Edits to a minibinder against a surface-adhesin protein E-like domain

The target was a surface-adhesin protein E-like domain-containing protein from a Betaproteobacteria bacterium. Its binding site lay mainly on β-strands and a neighbouring proline-rich loop, where hydrophobic side chains sat beside a few charged and polar ones.

Target sequence: MRKLILLGLFAAMPVWADWSFIAKTEAFNLYGEANTKRKTGNTVRLWSMADYNAVQSIRLPPPLLWTNYQSMRELKEFDCATRQHRSVKTLLFAGRLAKGEPLYGFESAGAFAPVAAAPLDEAQFQYACK

Starting design, a helical minibinder of 73 residues: QDDAIDLFLRMAKQVGQEVSEDYMKEWYLELAREANSDDASDDDRRMYERLREMLRARFGDDVDDFLREVEQQ

Modelled complex:
């Protein structure tokens, strides 16, 4: 009649960044967040992260005038049948690897546009749609 | 560089659809000061020019006196 529940030990759980390398430019490494990839028919929705080699600066709206960031996350949608994409949401981070709370974020309601025939754009499309 | 300008333009387009004229004027004043500095970059000037175009297109003649006044500073 006595139940004995053997509780698992909660050790300090590592925080895993579930990123897959997509590409490198002179300015940043780009990663896909593999566990956020969702495919519905020919459409793929995916978070990616750009990890910059050096601090970047952007002029944000008041009161966040000039702001330094060193990483960015972007939610994109890809239409794999027509080779188009759009940005849905962008988050800026002070440090590398998108750690902590975003400094600033905005959403876009942009139309789909063709994926450019450039190495970075091609690598993203292949990661999303392959 | 192109990435930073593209990010700024995309953000500014979205913000300009959501905020008041007074808010955009405040942003414009800050960009104007920076673009008129001796060490202004090409990106500083391009951001300033883009915001000015958005203000004029969005708010018409109401901003013309404001823009003229700021440019005299």
């Amino acid at each position: 009649m006595r139940k004995l529940i053997l509780l698992g030990l909660f050790a300090a759980m590592p925080v895993w960044a579930d990123w897959s390398f997509i590409a490198k430019t002179e300015a940043f490494n780009l990663y896909g967040e593999a566990n956020t990839k969702r495919k519905t028919g020919n459409t793929v929705r995916l978070w990616s992260m750009a990890d910059y080699n050096a601090v970047q600066s952007i002029r944000l709206p008041p009161p966040l005038l000039w702001t330094n960031y060193q990483s960015m996350r972007e939610l994109k949608e890809f239409d794999c049948a027509t080779r188009q994409h759009r940005s849905v949401k962008t988050l800026l981070f002070a440090g590398r690897l998108a750690k902590g709370e975003p400094l600033y974020g905005f959403e876009s309601a942009g139309a789909f546009a063709p994926v450019a025939a450039a190495p970075l754009d091609e690598a993203q499309f292949q990661y999303a749609c392959k | 560089q192109d990435d930073a300008i593209d990010l700024f333009l995309r953000m500014a387009k979205q913000v300009g659809q959501e905020v008041s004229e007074d808010y955009m004027k405040e942003w414009y004043l800050e960009l104007a000061r920076e673009a008129n500095s001796d060490d202004a970059s090409d990106d500083d000037r391009r951001m300033y020019e883009r915001l000015r175009e958005m203000l004029r297109a969005r708010f018409g003649d109401d901003v013309d006196d404001f823009l003229r006044e700021v440019e005299q500073q």

All structures and changes in binding were computed, and none was checked by experiment.

The binder's first helix lay across target Ile58, Met72, Leu92 and Phe106. Its second helix met target Arg59 through Pro62, and its third touched target Trp66. Each mutant was made from the working design, meaning the best one so far, and its edits were kept only if predicted binding improved.

In F8L/Y23F/E30M, binder Phe8 had grazed target Ile58 and Arg59, Tyr23 had rested on target Pro61 and Pro62 with a hydrogen bond to the latter's backbone, and Glu30 had formed a salt bridge with target Arg59. Swapped into the working design, these edits impaired predicted binding. No reliable pose emerged. The missing hydroxyl and negative charge were both plausible causes.

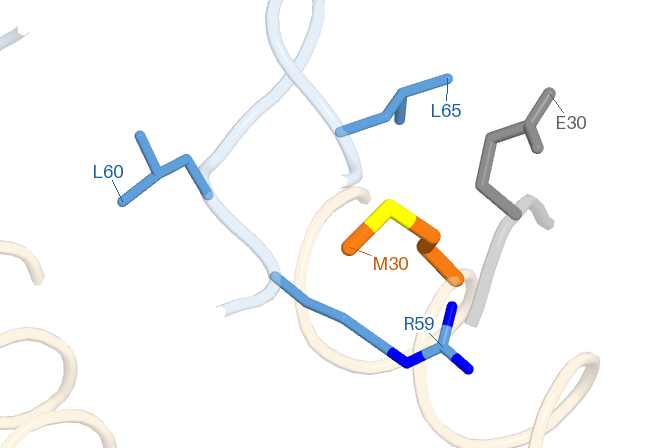
E30M near target Arg59, Leu60 and Leu65, with the old side chain gray, the new one orange and target residues blue. In every panel, a dashed line is a polar contact in that particular model; the description keeps to bonds found in a majority of the models.

M11F/E26S/L31K changed binder Met11, which had nestled against target Leu60, Pro61, Tyr104 and Phe106, and binder Glu26 and Leu31, which had touched target Pro62 and Arg59 respectively. This form was predicted to perform worse than the working design. Its placement was uncertain, though a lysine beside target Arg59 could have been repelled.

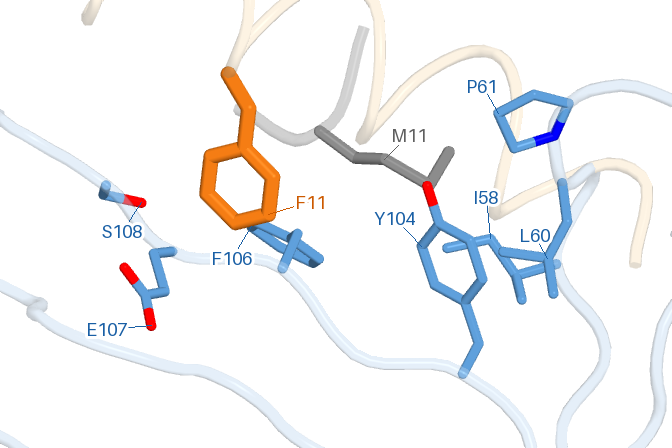
M11F overlaid on the earlier pose, near target Leu60, Pro61, Tyr104 and Phe106.

R10Y replaced a first-helix arginine that had formed a salt bridge with target Glu74, hydrogen-bonded to target Ser87 and Thr90, and leaned on target Phe106. Given this edit, binding was expected to diminish. The complex could not be modelled confidently. Tyrosine probably could not stand in for a positive group with several hydrogen-bond donors.

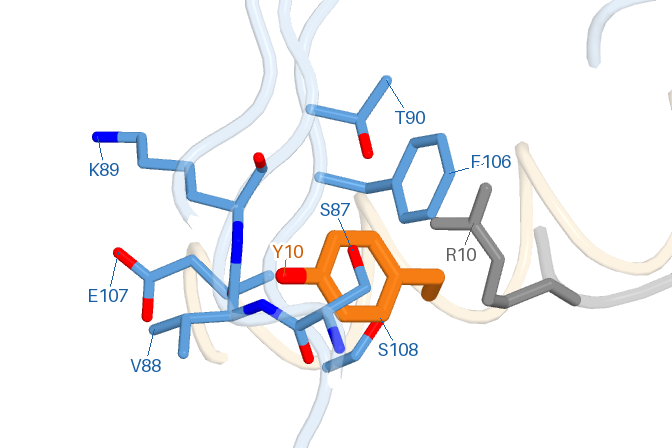
R10Y overlaid on the earlier pose, near target Ser87, Thr90 and Phe106.

E30A/L31A/M47Q altered binder Glu30 and Leu31, both against target Arg59, and third-helix Met47, against target Trp66. Predicted binding dropped. No dependable pose was found, but the alanines may have left the target's arginine poorly covered.

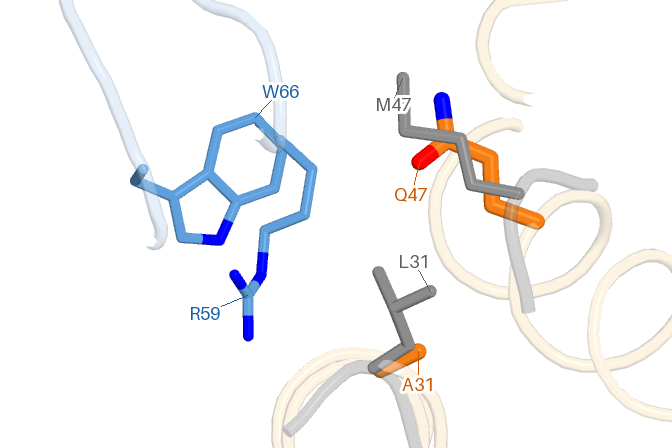
M47Q and L31A overlaid on the earlier pose, with target Arg59 and Trp66.

M11L/V15I/Y23D/E34N changed three binder residues around target Pro61, along with binder Glu34, which had paired with target Arg59 and hydrogen-bonded to target Trp66. With these edits, modelled affinity fell. The binding mode was unclear, and no single edit could be blamed.

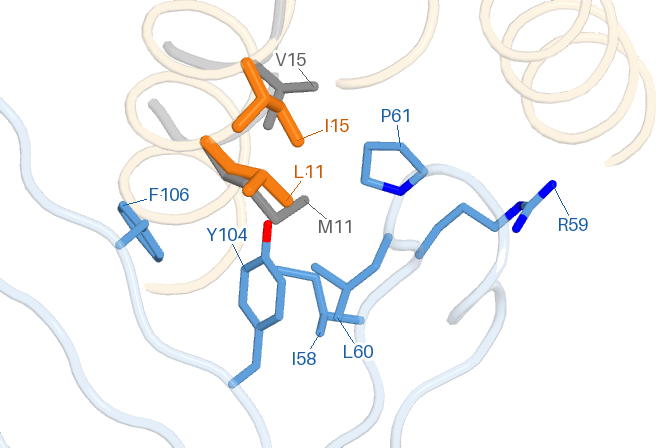
M11L and V15I near target Leu60, Pro61, Tyr104 and Phe106.

L7I changed the first-helix leucine seated among target Ile58, Met72, Leu92 and Phe106. Predicted affinity afterwards stood far above that of the working design, and the edit was kept. Binder Ile7 retained those partners and added target Tyr69. Binder Asp2 also gained a backbone hydrogen bond to target Tyr52, while coming close to the like charge of target Glu74. Moving the side chain's branch nearer the backbone probably fitted this hydrophobic patch better without adding bulk.

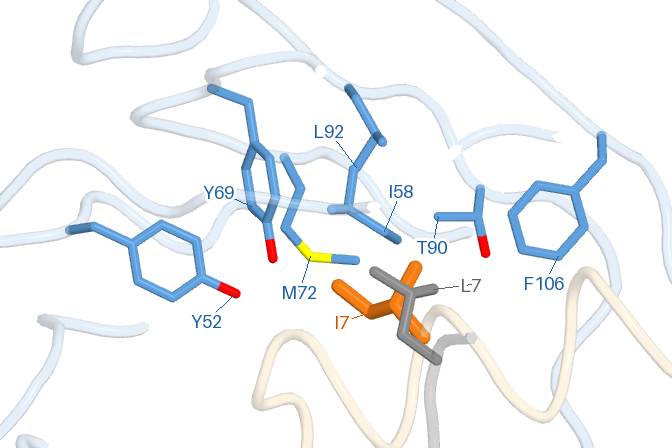
L7I among target Ile58, Tyr69, Met72, Leu92 and Phe106.

I7L/W27Y/L31V/M47L returned leucine to that patch. It also changed binder Trp27, which had covered target Leu60 through Pro62, and binder Leu31 and Met47, which had both touched target Arg59. These edits severely impaired predicted binding, leaving no trustworthy pose. Undoing L7I probably contributed, although the other edits may have too.

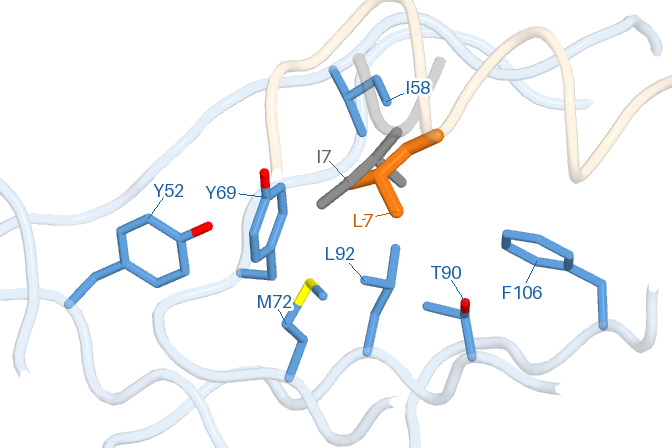
I7L among target Ile58, Tyr69, Met72, Leu92 and Phe106.

In Q14N/L31Y/E34D, first-helix Gln14 had touched target Glu107 and hydrogen-bonded to the backbone of target Ala109, while binder Leu31 and Glu34 had met target Arg59. This form was computed to perform far worse than the working design. Binder Tyr31 gained a hydrogen bond to that arginine's backbone, but Asn14 and Asp34 only brushed the target, and binder Ile7, Phe8 and Val15 lost some packing. The two shortened side chains may have fallen short of their partners.

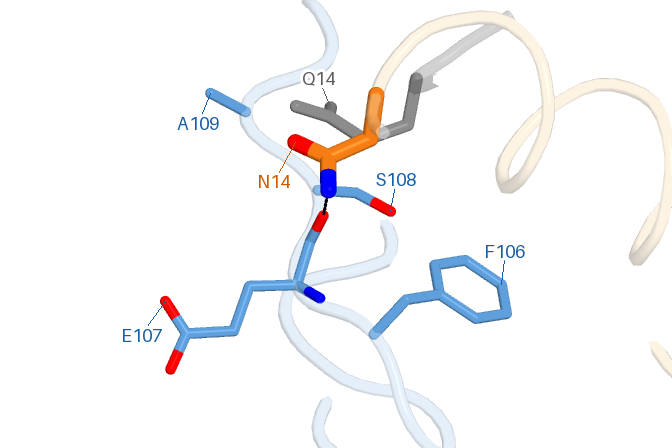
Q14N beside target Phe106, Glu107, Ser108 and Ala109.

W27F replaced the second-helix tryptophan lying over target Leu60, Pro61 and Pro62. Binding was expected to be greatly diminished. The binder could not be placed with confidence. An aromatic ring alone seemed insufficient, perhaps because the loop needed the broader face of an indole.

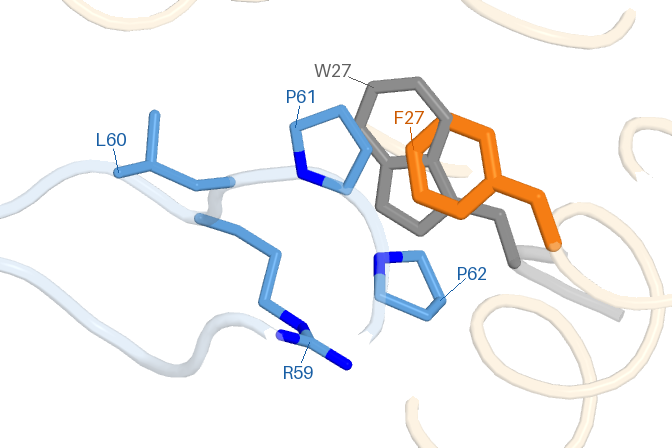
W27F beside target Leu60, Pro61 and Pro62.

D2E/A4P/R10M/Y23N changed binder Asp2, beside target Tyr52, and Ala4, which had skimmed target Ser57, Ile58 and Tyr69. It also replaced binder Arg10 and Tyr23, partners of target Glu74 and Pro62 respectively. Predicted binding dropped sharply, with no reliable pose. Methionine could not keep the salt bridge, and asparagine offered the target's prolines no ring, so several causes were possible.

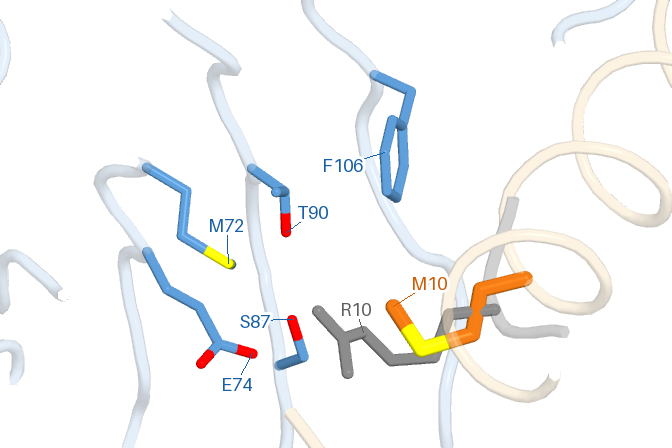
R10M near target Glu74, Ser87, Thr90 and Phe106.

In D2Y/E34Q/A57E, Asp2 in the binder's N-terminal loop had sat near target Glu74, Glu34 had bonded to target Arg59 and Trp66, and third-helix Ala57 had made no consistent contact. Modelled affinity rose, and this mutant became the working design. Binder Tyr2 kept the backbone bond to target Tyr52, packed against target Phe28, Leu30, Met72 and Leu120, and hydrogen-bonded to target Glu74 and Gln124. Target Arg59 still touched binder Gln34 but traded its salt bridges with binder positions 30 and 34 for one with binder Asp44. Contacts with target Trp66 were lost, and binder Glu57 found no steady partner. Replacing a repelled charge with a well-packed ring was a likely benefit, though D2Y was never tested alone.

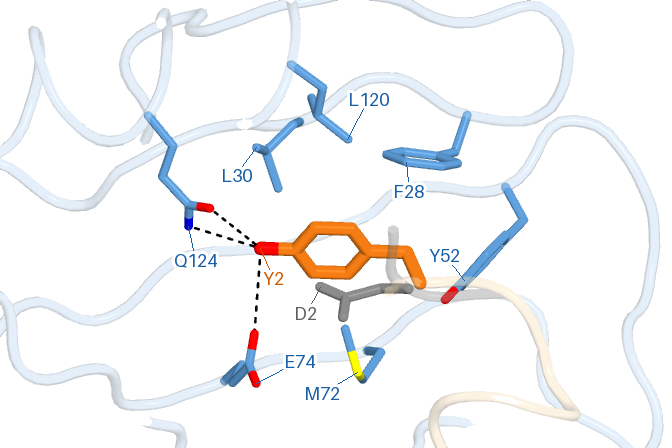
D2Y among target Phe28, Leu30, Tyr52, Met72, Glu74, Leu120 and Gln124.

L31V shortened the second-helix leucine resting on target Arg59. Predicted affinity stood far below that of the working design. Binder Val31 still rested on the same arginine, so the contacts did not explain the loss.

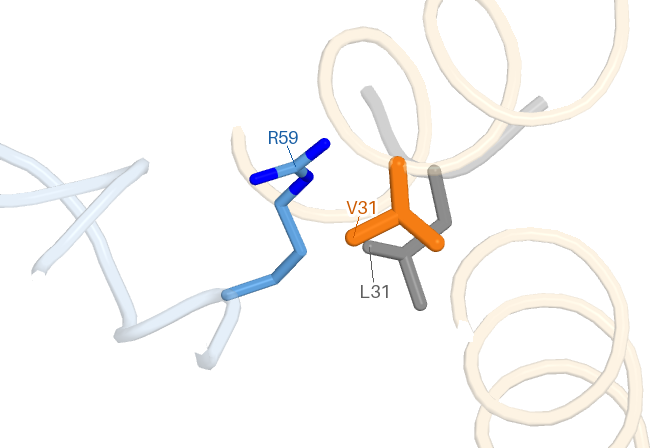
L31V beside target Arg59.

F8T/Y23K/L31V/D44E changed binder Phe8, by then packed against target Ile58 and Arg59, and Tyr23, on the target's prolines, along with binder Leu31 and Asp44, both partners of target Arg59. Swapped in, the edits greatly impaired predicted binding. The pose was uncertain. Losing two aromatic rings may have compounded the cost already seen with L31V.

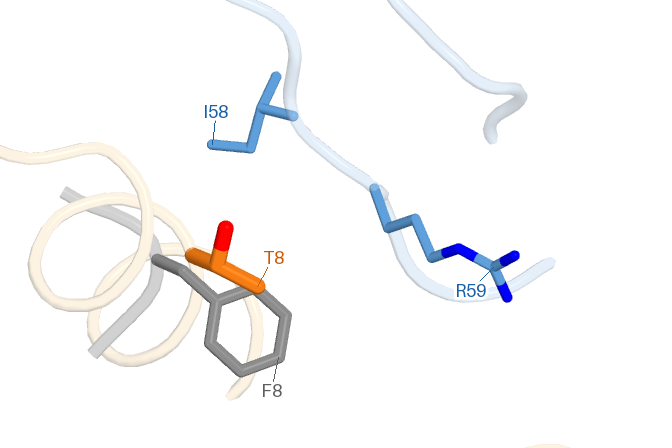
F8T beside target Ile58 and Arg59.

R10G/Q14L/D44P replaced binder Arg10, Gln14 and Asp44, which had bonded to target Glu74, Ala109 and Arg59 respectively. This form was predicted to perform far worse than the working design, and no convincing complex formed. None of the new residues could supply those side-chain bonds, and glycine and proline may also have destabilized their helices.

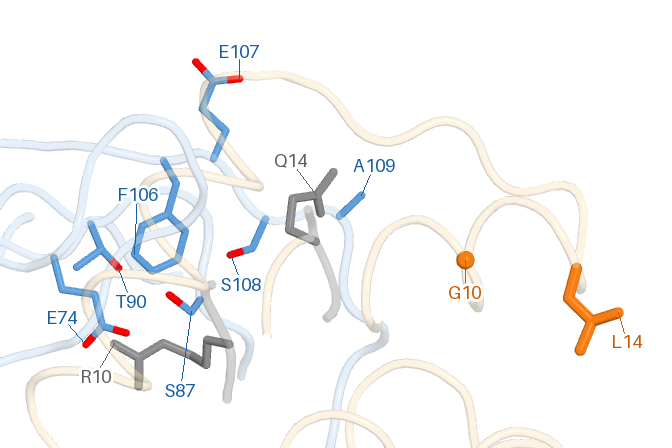
R10G and Q14L overlaid on the earlier pose, near target Glu74, Phe106, Glu107 and Ala109.

M11F, now alone, replaced the first-helix methionine between target Leu60, Pro61, Tyr104 and Phe106. Binding was expected to be much diminished. Binder Phe11 kept all these partners except Leu60. Binder Gln14 gained contact with target Phe106 but lost its bond to target Ala109, and binder Phe8 and Val15 lost packing. The rigid ring probably shifted the helix where flexible methionine had adapted to the surface.

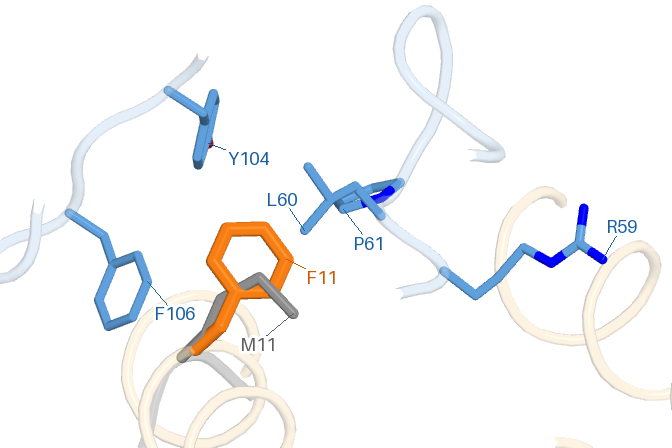
M11F among target Leu60, Pro61, Tyr104 and Phe106.

I7G removed the binder side chain seated among target Ile58, Tyr69, Met72, Leu92 and Phe106. Predicted binding dropped steeply. Binder Gly7 only grazed target Ile58 and Phe106, and binder Asp44 lost its salt bridge. New contacts from binder Tyr2, Arg10 and Met11 apparently could not offset a vacant hydrophobic patch and a more flexible helix.

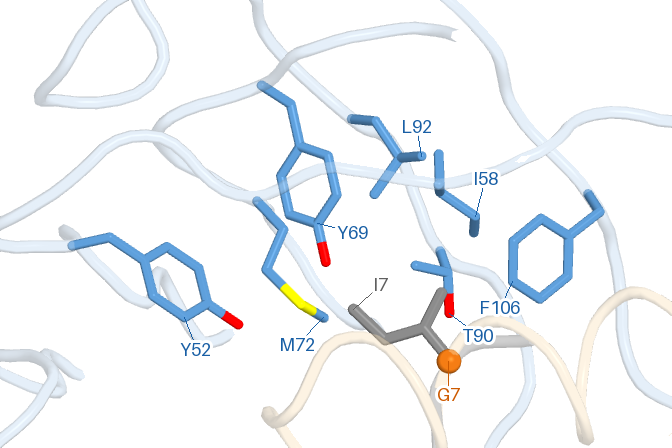
I7G among target Ile58, Tyr69, Met72, Leu92 and Phe106.

Y2R/F8M/M11F/D44Q changed binder Tyr2, lodged against target Phe28, Leu30, Met72 and Leu120, binder Met11 by the target's loop, and binder Phe8 and Asp44 at target Arg59. Modelled affinity fell a long way, with no dependable pose. M11F had already been costly alone, and placing a charge among hydrophobic residues may have added to the loss.

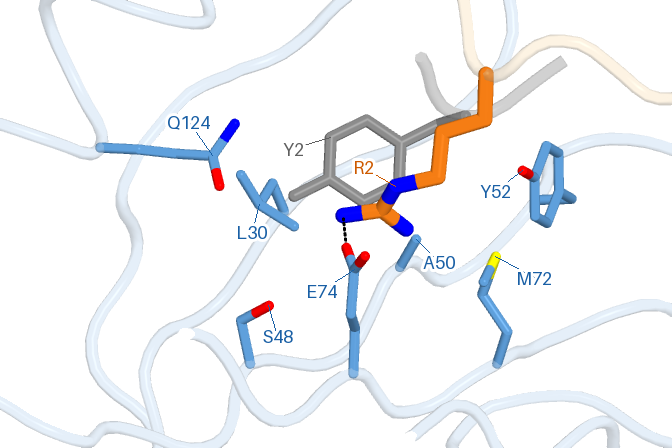
Y2R near target Leu30, Tyr52, Met72, Glu74 and Gln124.

In D3S/Q14E/E30S/L31V, binder Asp3 had lacked a steady partner, Gln14 had met target Glu107 and Ala109, Glu30 had touched target Leu65, and Leu31 had rested on target Arg59. Predicted affinity stood above that of the working design, and all four edits were kept. Binder Ser3 brushed target Tyr69, while binder Glu14 lay against target Ser108 and kept the bond to Ala109. Binder Ser30 made backbone and side-chain hydrogen bonds with target Arg59, which binder Val31 still touched. Binder Ala4, Arg10 and Met47 gained contacts with target Tyr69, Thr90 and Trp66 respectively, whereas binder Tyr2, Val15 and Trp27 lost those with target Glu74, Pro61 and Leu60. Since L31V alone had been unfavourable, the other edits presumably outweighed it or changed its surroundings.

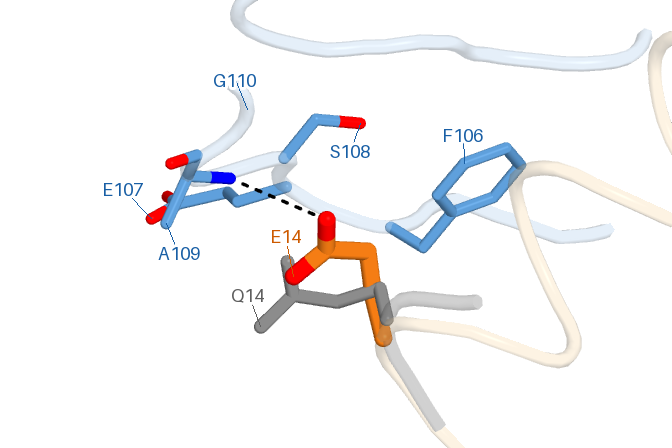
Q14E beside target Glu107, Ser108, Ala109 and Gly110.

That mutant was the best design overall. It carried D2Y/D3S/L7I/Q14E/E30S/L31V/E34Q/A57E and was predicted to bind far better than the starting design, with a confidently modelled interface.

Final sequence: QYSAIDIFLRMAKEVGQEVSEDYMKEWYLSVARQANSDDASDDDRRMYERLREMLRERFGDDVDDFLREVEQQ

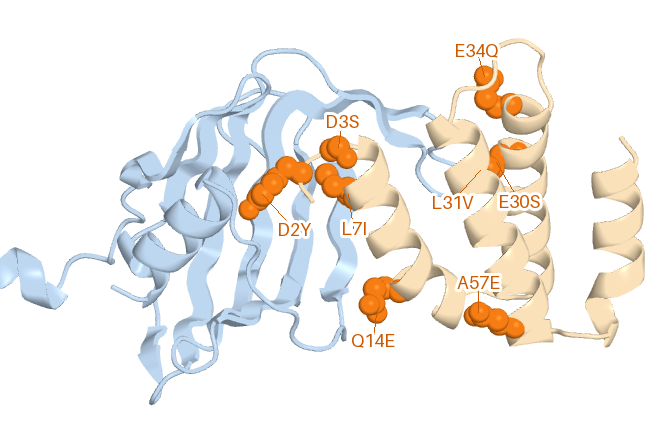
The final complex, with the target pale blue, the binder pale orange and side chains that differ from the start as orange spheres.

Overall, the predictions favoured closely fitted hydrophobic side chains on the binder: isoleucine at position 7 for the patch around target Ile58 and Met72, flexible methionine at 11 between the target's loop and Phe106, and broad tryptophan at 27 over its prolines. They also favoured arginine at 10, facing target Glu74, Ser87 and Thr90. Single edits supported each of these choices. Evidence from combined edits pointed more tentatively to tyrosine at binder positions 2 and 23, phenylalanine at 8, and a hydrogen-bond acceptor at 14 long enough to reach the backbone of target Ala109.

Target Arg59 accepted different polar partners alongside an aliphatic residue at binder position 31, but valine there was favoured only in company with D3S/Q14E/E30S. The predictions argued against emptying position 7, putting a rigid ring at 11, shrinking the ring at 27 or removing the positive charge at 10. Even conservative edits at this interface produced large predicted changes, so side-chain shape deserved as much attention as chemical class.